Biochemist: The target is the vacuolar H+-transporting two-sector ATPase F subunit from Methanospirillum: MKVALLASRRMVMGFLLGGVHRGYVCEDAEASRAHLDACLKDSDIGIILVTRTVASMIPDRIHDVKSSSDLIPVISVIPDVPEPGPFCTG

The starting antibody Fv, numbered sequentially along its heavy (H:) and light (L:) chains, is: VH: EVQLVESGGGLVQPGGSLRLSCAASGFNFDDSFIHWVRQAPGKGLEWVAVIIPELGKTAYADSVKGRFTISADTSKNTAYLQMNSLRAEDTAVYYCARSTVEMPMAIDYWGQGTLVTVSS VL: DIQMTQSPSSLSASVGDRVTITCRASQDISNLEAWYQQKPGKAPKLLIYSTDDLASGVPSRFSGSGSGTDFTLTISSLQPEDFATYYCQQKYNGRLTFGQGTKVEIK

Predicted complex (target, then binder):
Amino acid sequence: MKVALLASRRMVMGFLLGGVHRGYVCEDAEASRAHLDACLKDSDIGIILVTRTVASMIPDRIHDVKSSSDLIPVISVIPDVPEPGPFCTG
Amino acid sequence: EVQLVESGGGLVQPGGSLRLSCAASGFNFDDSFIHWVRQAPGKGLEWVAVIIPELGKTAYADSVKGRFTISADTSKNTAYLQMNSLRAEDTAVYYCARSTVEMPMAIDYWGQGTLVTVSS
Amino acid sequence: DIQMTQSPSSLSASVGDRVTITCRASQDISNLEAWYQQKPGKAPKLLIYSTDDLASGVPSRFSGSGSGTDFTLTISSLQPEDFATYYCQQKYNGRLTFGQGTKVEIK
Repeated sequence: MKVALLASRRMVMGFLLGGVHRGYVCEDAEASRAHLDACLKDSDIGIILVTRTVASMIPDRIHDVKSSSDLIPVISVIPDVPEPGPFCTG
Repeated sequence: EVQLVESGGGLVQPGGSLRLSCAASGFNFDDSFIHWVRQAPGKGLEWVAVIIPELGKTAYADSVKGRFTISADTSKNTAYLQMNSLRAEDTAVYYCARSTVEMPMAIDYWGQGTLVTVSS
Repeated sequence: DIQMTQSPSSLSASVGDRVTITCRASQDISNLEAWYQQKPGKAPKLLIYSTDDLASGVPSRFSGSGSGTDFTLTISSLQPEDFATYYCQQKYNGRLTFGQGTKVEIK
């Protein structure tokens, strides 16, 4: 089960070195929606990480997907920084 | 047109050091992945290292970790491979190569290579 | 470590033959794959990326397929200019790994 990242070009590049399987550069609403829809069709993707900036471009689409009764894929909205917020690094 | 031009190869004794350069042109150097890939005479391809010049982030093959350092100077559109503690098995043609976020798995442009010979 | 094992290591075939080269990954990383062609004295050239996408300027007789651990490069009708060594490649944890190569000779 793969993780996909929808983010800025800079963040995608850094995360691809860090072992993220799929990175999609989302610089406007049209690209963001197209990439999200492509990820939803990809049966290998179980987790979609979307930055706050990207989510703000397509809020209705994010809401529709998160409101779905489907268990997979899980969409998580994360900060526009290299390290996602749920990890505590010591 | 995309160009990658390697230089700095030559003959060096075991334990010695050498610095390779890769001059890039015809593309956005900062927004690229710049790789070094080597090929020992008569052998296959071996990935060595990568840098994202914009971010300064790097990764290395285990065979060179601790001995080689990849770096970039974005003002000169040039990547470097500093090779220390050289061994006979480091003898190879060293290619500079590019990949992009759109094809992150794949190297779409290669330089012509520079030969490094490590011999007593 | 991920190892990529190509089969066969070398082959000889006639012009017009269908040629198949296989690449097996030591682990199922369910990832995309690339293929390269290298002629003697030259740098490698990208043929296939993302397992089955043809790189720009590559003749349509080349095709890629596969998933999981098993990947294939096919040349549907071998031409004299296809004499070369072919490499598969995957990415794992930001690192690239190449197969050992398959040398194709034309009779």

Structural biologist: Every structure and binding effect here is computed rather than measured.

Biochemist: What does H:I52Y do?

Structural biologist: H:I52, in CDR-H2, rests against the target's M13 and L17. With tyrosine there, the variant is predicted to bind far worse than the start. The model finds no reliable pose, so there are no new contacts to read. A bulky ring probably cannot fit where isoleucine does.

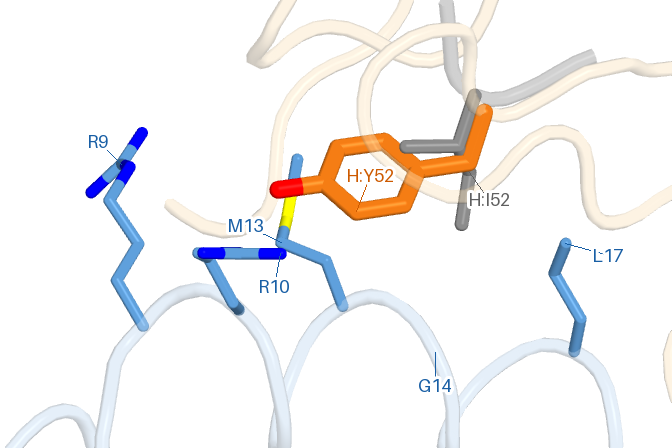
H:I52Y near target M13 and L17, with the old side chain in gray, the new one in orange and target residues in blue. In every panel, a dashed line is a polar contact in that particular model; the discussion ignores those that don't recur across predictions.

Biochemist: And H:K57Q + L:S30D?

Structural biologist: H:K57 in CDR-H2 grazes target G14 and L17, while L:S30 in CDR-L1 grazes target K2. The pair ranks higher and becomes the running best. H:Q57 keeps those light contacts and also brushes F87, and L:D30 settles against target H21. Both substitutions make the binder more negative, which may suit a site rich in basic residues, but neither can be credited alone.

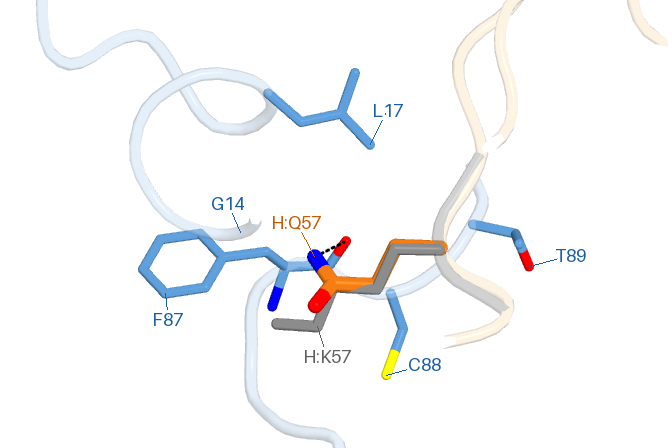
H:K57Q near target G14, L17 and F87, with the old binder laid onto the new pose.

Biochemist: What about H:A59G?

Structural biologist: H:A59 only just reaches target L17. Predicted binding is about the same, so alanine stays. Glycine makes no lasting contact, while L:K91 gains one with target L16. The methyl group seems to contribute little.

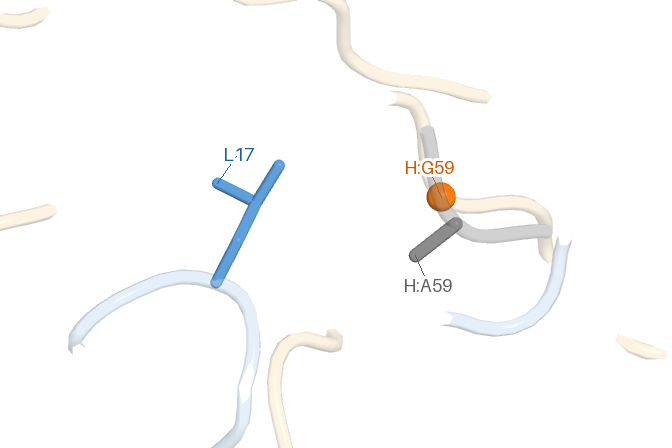
H:A59G beside target L17.

Biochemist: How does H:D31S fare?

Structural biologist: H:D31, in CDR-H1, lies against target R9. The variant ranks level with the running best and is not kept. Serine merely brushes M13, but H:V101 now meets target V12 and L:K91 meets L16, perhaps offsetting the loss.

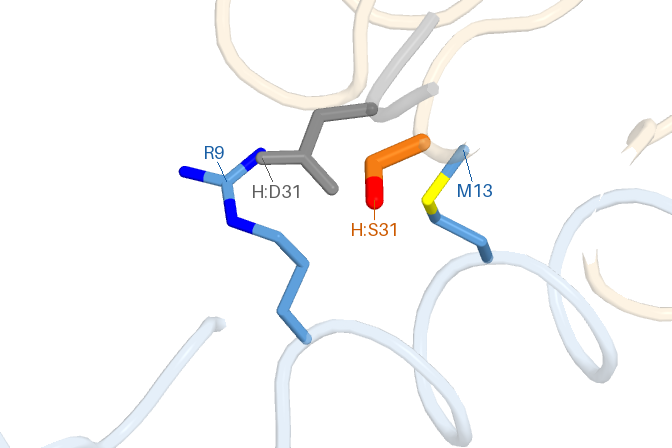
H:D31S with target R9 and M13.

Biochemist: What happens with H:E54D?

Structural biologist: H:E54, in CDR-H2, makes slight contact with target R10. The model sees no real change, and the running best stands. The shorter aspartate does form a salt bridge with R10, but an exposed ion pair may gain little over the same charges in water.

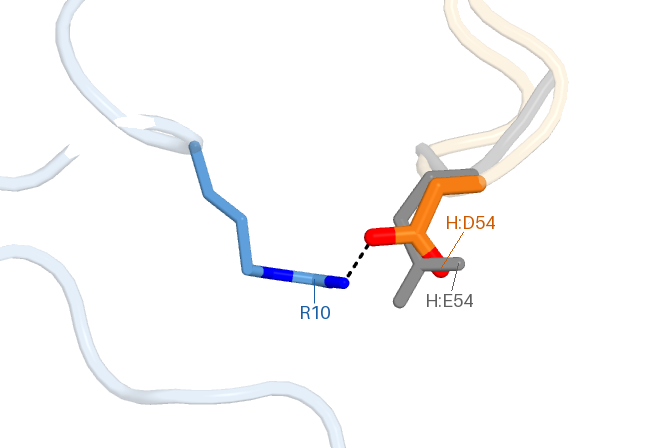
H:E54D beside target R10.

Biochemist: And H:L55A + H:E102R?

Structural biologist: H:L55 leans on target R10, and H:E102 in CDR-H3 forms a salt bridge with R9. This is a poorer predicted binder, so both are dropped. Alanine only skims target P84, and arginine finds no stable partner. New contacts from L:D30 to target K2 and from L:G94 to the L17 backbone do not compensate. Either the lost packing or a positive charge near R9 could be responsible.

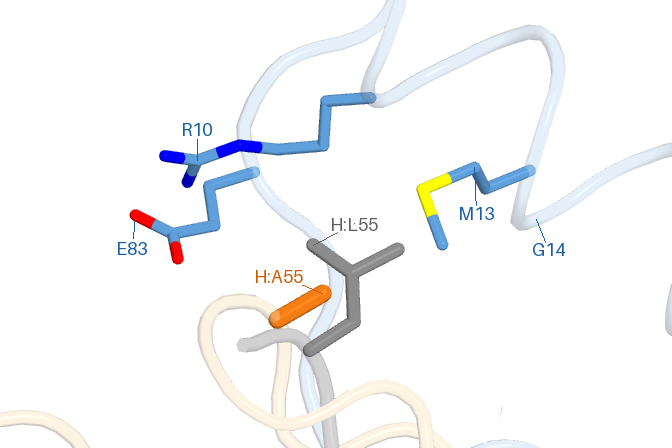
H:L55A with target R10, M13, G14 and E83.

Biochemist: What about H:E54D + H:L55T?

Structural biologist: In the running best, H:E54 grazes target R10 and H:L55 lies against it. The variant is predicted to bind better, and both substitutions carry forward. H:D54 forms its salt bridge, H:T55 keeps the contact with R10, and H:V50 now meets target L17. Since H:E54D alone was neutral, the gain seems to need threonine, by itself or with aspartate. A smaller, more polar neighbour may accommodate the ion pair better.

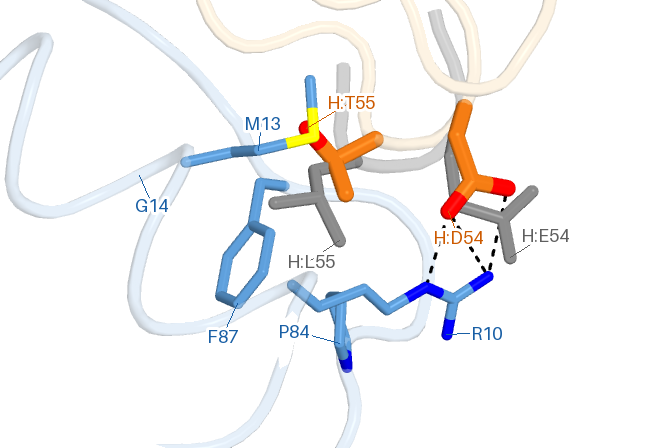
H:E54D + H:L55T around target R10, with M13 and G14 nearby.

Biochemist: What does H:P104R do?

Structural biologist: H:P104, in CDR-H3, has only a glancing contact with target L16 at this point. By the model, the variant is more likely to bind, and it becomes the running best. Arginine hydrogen-bonds to the target's G23 backbone and lies against Y24. H:V101 gains V12 and H:M105 gains L16, though H:F33 loses L16. The benefit could come from reaching the target's strand or from freeing the loop of proline's constraint.

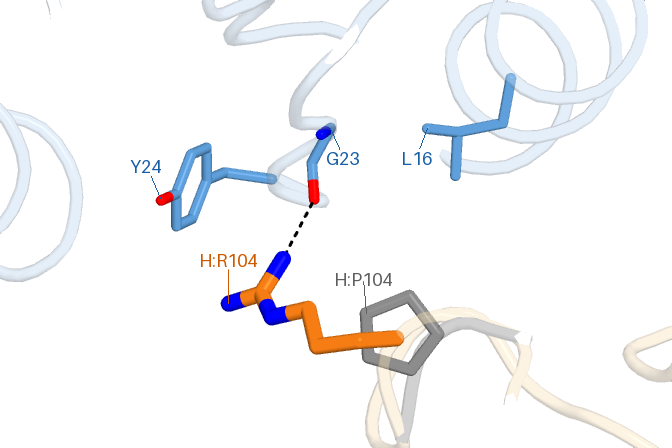
H:P104R with target L16, G23 and Y24.

Biochemist: And H:I52K?

Structural biologist: H:I52 still sits against target M13 and L17. Lysine ranks far lower and is discarded. As with tyrosine, no dependable pose emerges. Burying a charge against those nonpolar side chains is probably costly, and together the variants suggest a need for something compact and hydrophobic.

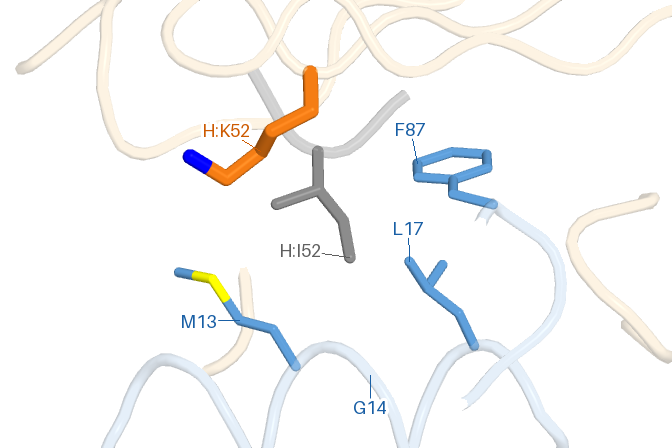
H:I52K near target M13, G14 and L17.

Biochemist: How about H:S32G + H:F33L?

Structural biologist: In CDR-H1, H:S32 brushes target M13, while H:F33 covers M13 and L17. The pair is predicted to bind far worse and is not kept. Glycine still brushes M13, and leucine holds M13 but loses L17. Gains elsewhere, including a backbone hydrogen bond from H:D31 to target R9, do not rescue it. The missing ring is a plausible cause, though glycine may also loosen the loop.

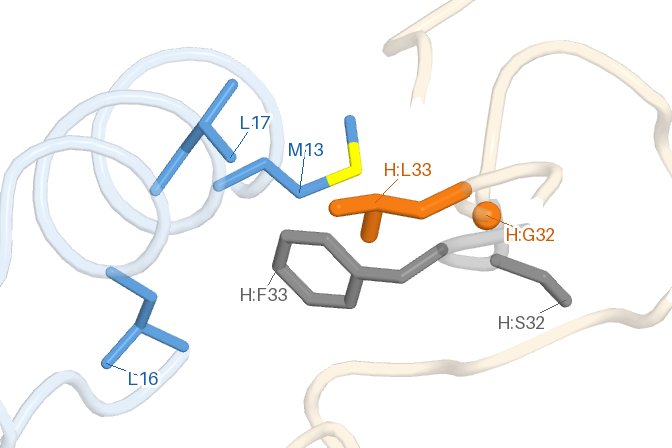
H:S32G + H:F33L facing target M13, L16 and L17.

Biochemist: What comes of H:G56F + H:R104N?

Structural biologist: H:G56 has no consistent target contact, and H:R104 engages the target's G23 backbone and Y24. The ranking is essentially unchanged, so the running best stays. Neither new side chain holds on to the target, while H:V101 gains M13 and L:L32 gains R22. Arginine's own contacts may therefore be dispensable, although the phenylalanine could mask an effect.

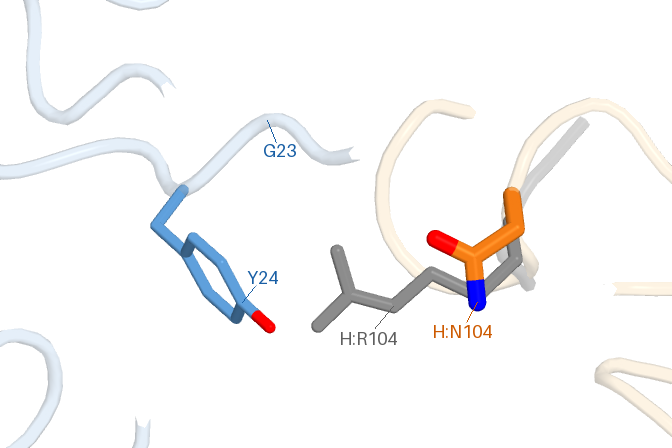
H:R104N near target G23 and Y24.

Biochemist: And H:R104H?

Structural biologist: This again replaces the arginine that reaches target G23 and Y24. The result is a better predicted binder and the new running best. Histidine itself only grazes Y24, but H:F33 regains target L16, L:L32 meets R22, and L:K91 hydrogen-bonds to the H21 backbone. I infer that this position matters more for how the surrounding loops settle than for its direct contacts.

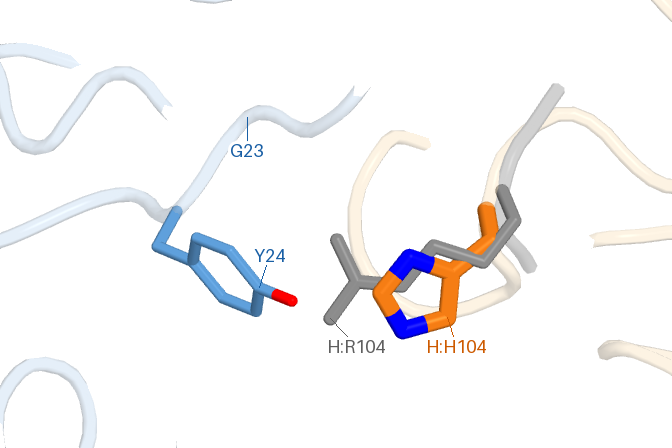
H:R104H near target G23 and Y24.

Biochemist: What does L:N93S do?

Structural biologist: L:N93, in CDR-L3, lightly touches target L16, L17 and G19. The variant ranks lower, so asparagine stays. Serine loses those contacts, H:F33 loses L16, and the hydrogen bonds from L:I29 to target K2 and L:N31 to R22 disappear. L:D30 also ends up near the like-charged target D44. Asparagine may help position the light chain, despite its slight contacts.

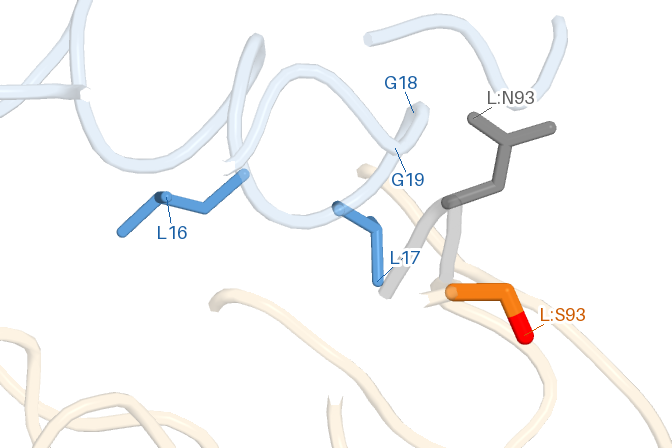
L:N93S beside target L16, L17, G18 and G19.

Biochemist: What about L:D28G + L:L32K?

Structural biologist: L:D28 forms a salt bridge with target K2, and L:L32 rests on R22. Predicted binding hardly moves, and neither is adopted. Glycine just brushes K2, while lysine keeps the contact with R22 but brings a like charge close. Both look unfavorable, so the contacts do not explain the tolerance.

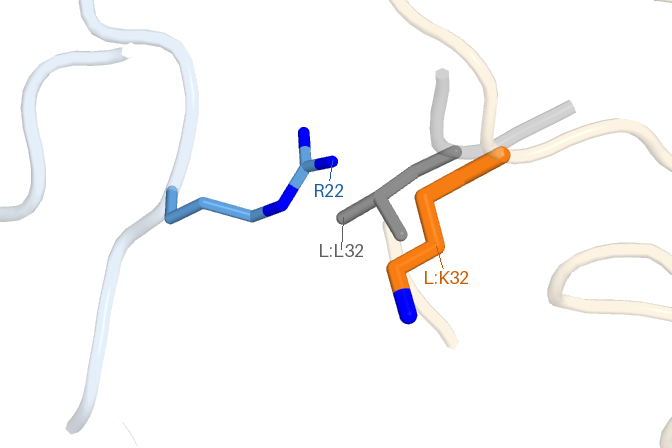
L:L32K beside target R22.

Biochemist: And H:F33V?

Structural biologist: H:F33 spans target M13, L16 and L17. With valine, the model finds the design far less likely to bind, so phenylalanine stays. Valine only skims M13 and L17, and the pose shifts. H:V101 gains M13 and H:M105 gains L17, but L:D30 loses a salt bridge with target R22, and L:N31 loses its hydrogen bonds to R22 and D44. The broad ring appears to anchor the whole arrangement, consistent with the variant containing H:F33L.

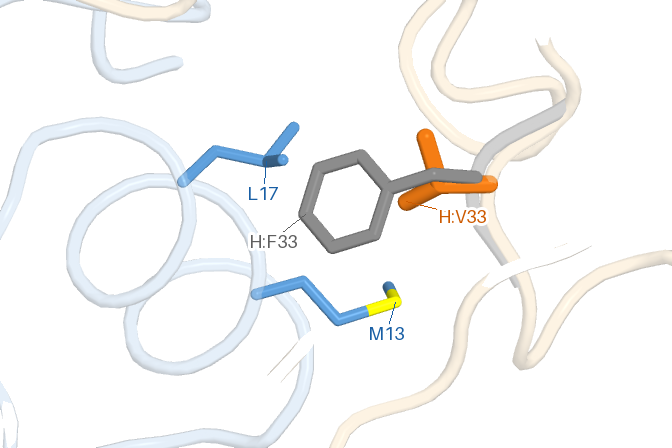
H:F33V near target M13 and L17, with the old binder laid onto the new pose.

Biochemist: Which design is best overall?

Structural biologist: The one carrying H:E54D + H:L55T + H:K57Q + H:P104H + L:S30D. It is predicted to bind far better than the start, with a confidently modelled interface. Its sequence is: VH: EVQLVESGGGLVQPGGSLRLSCAASGFNFDDSFIHWVRQAPGKGLEWVAVIIPDTGQTAYADSVKGRFTISADTSKNTAYLQMNSLRAEDTAVYYCARSTVEMHMAIDYWGQGTLVTVSS VL: DIQMTQSPSSLSASVGDRVTITCRASQDIDNLEAWYQQKPGKAPKLLIYSTDDLASGVPSRFSGSGSGTDFTLTISSLQPEDFATYYCQQKYNGRLTFGQGTKVEIK

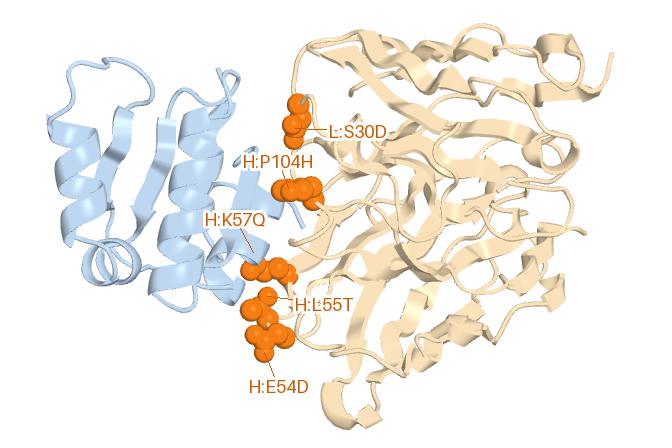
The final complex, with the target in pale blue, the binder in pale orange and side chains that differ from the start as orange spheres.

Biochemist: So what does this target want from a binder?

Structural biologist: The predictions favor close hydrophobic cover of the target's helical M13, L16 and L17, with an aromatic ring at H:F33 and a compact aliphatic side chain at H:I52. H:V101 extends that cover to target V12 and V25, and H:M105 adds to it at L16.

Around this core, they favor acidic residues facing the target's basic ones: H:D31 and H:E102 at R9, H:D54 supported by H:T55 at R10, L:D28 at K2 and L:D30 at R22. These seem individually less decisive, since some can go without a predicted penalty. Polar contacts complete the site, with L:N31 bonding to target R22 and D44, and L:K91 and L:G94 to the backbone of H21 and L16. Histidine is the preferred residue among those tried at H:104, and asparagine is worth keeping at L:93.

The predictions argue against a bulky ring or a positive charge at H:52, a smaller side chain at H:33, serine at L:93, and trimming H:55 to alanine while reversing the charge at H:102.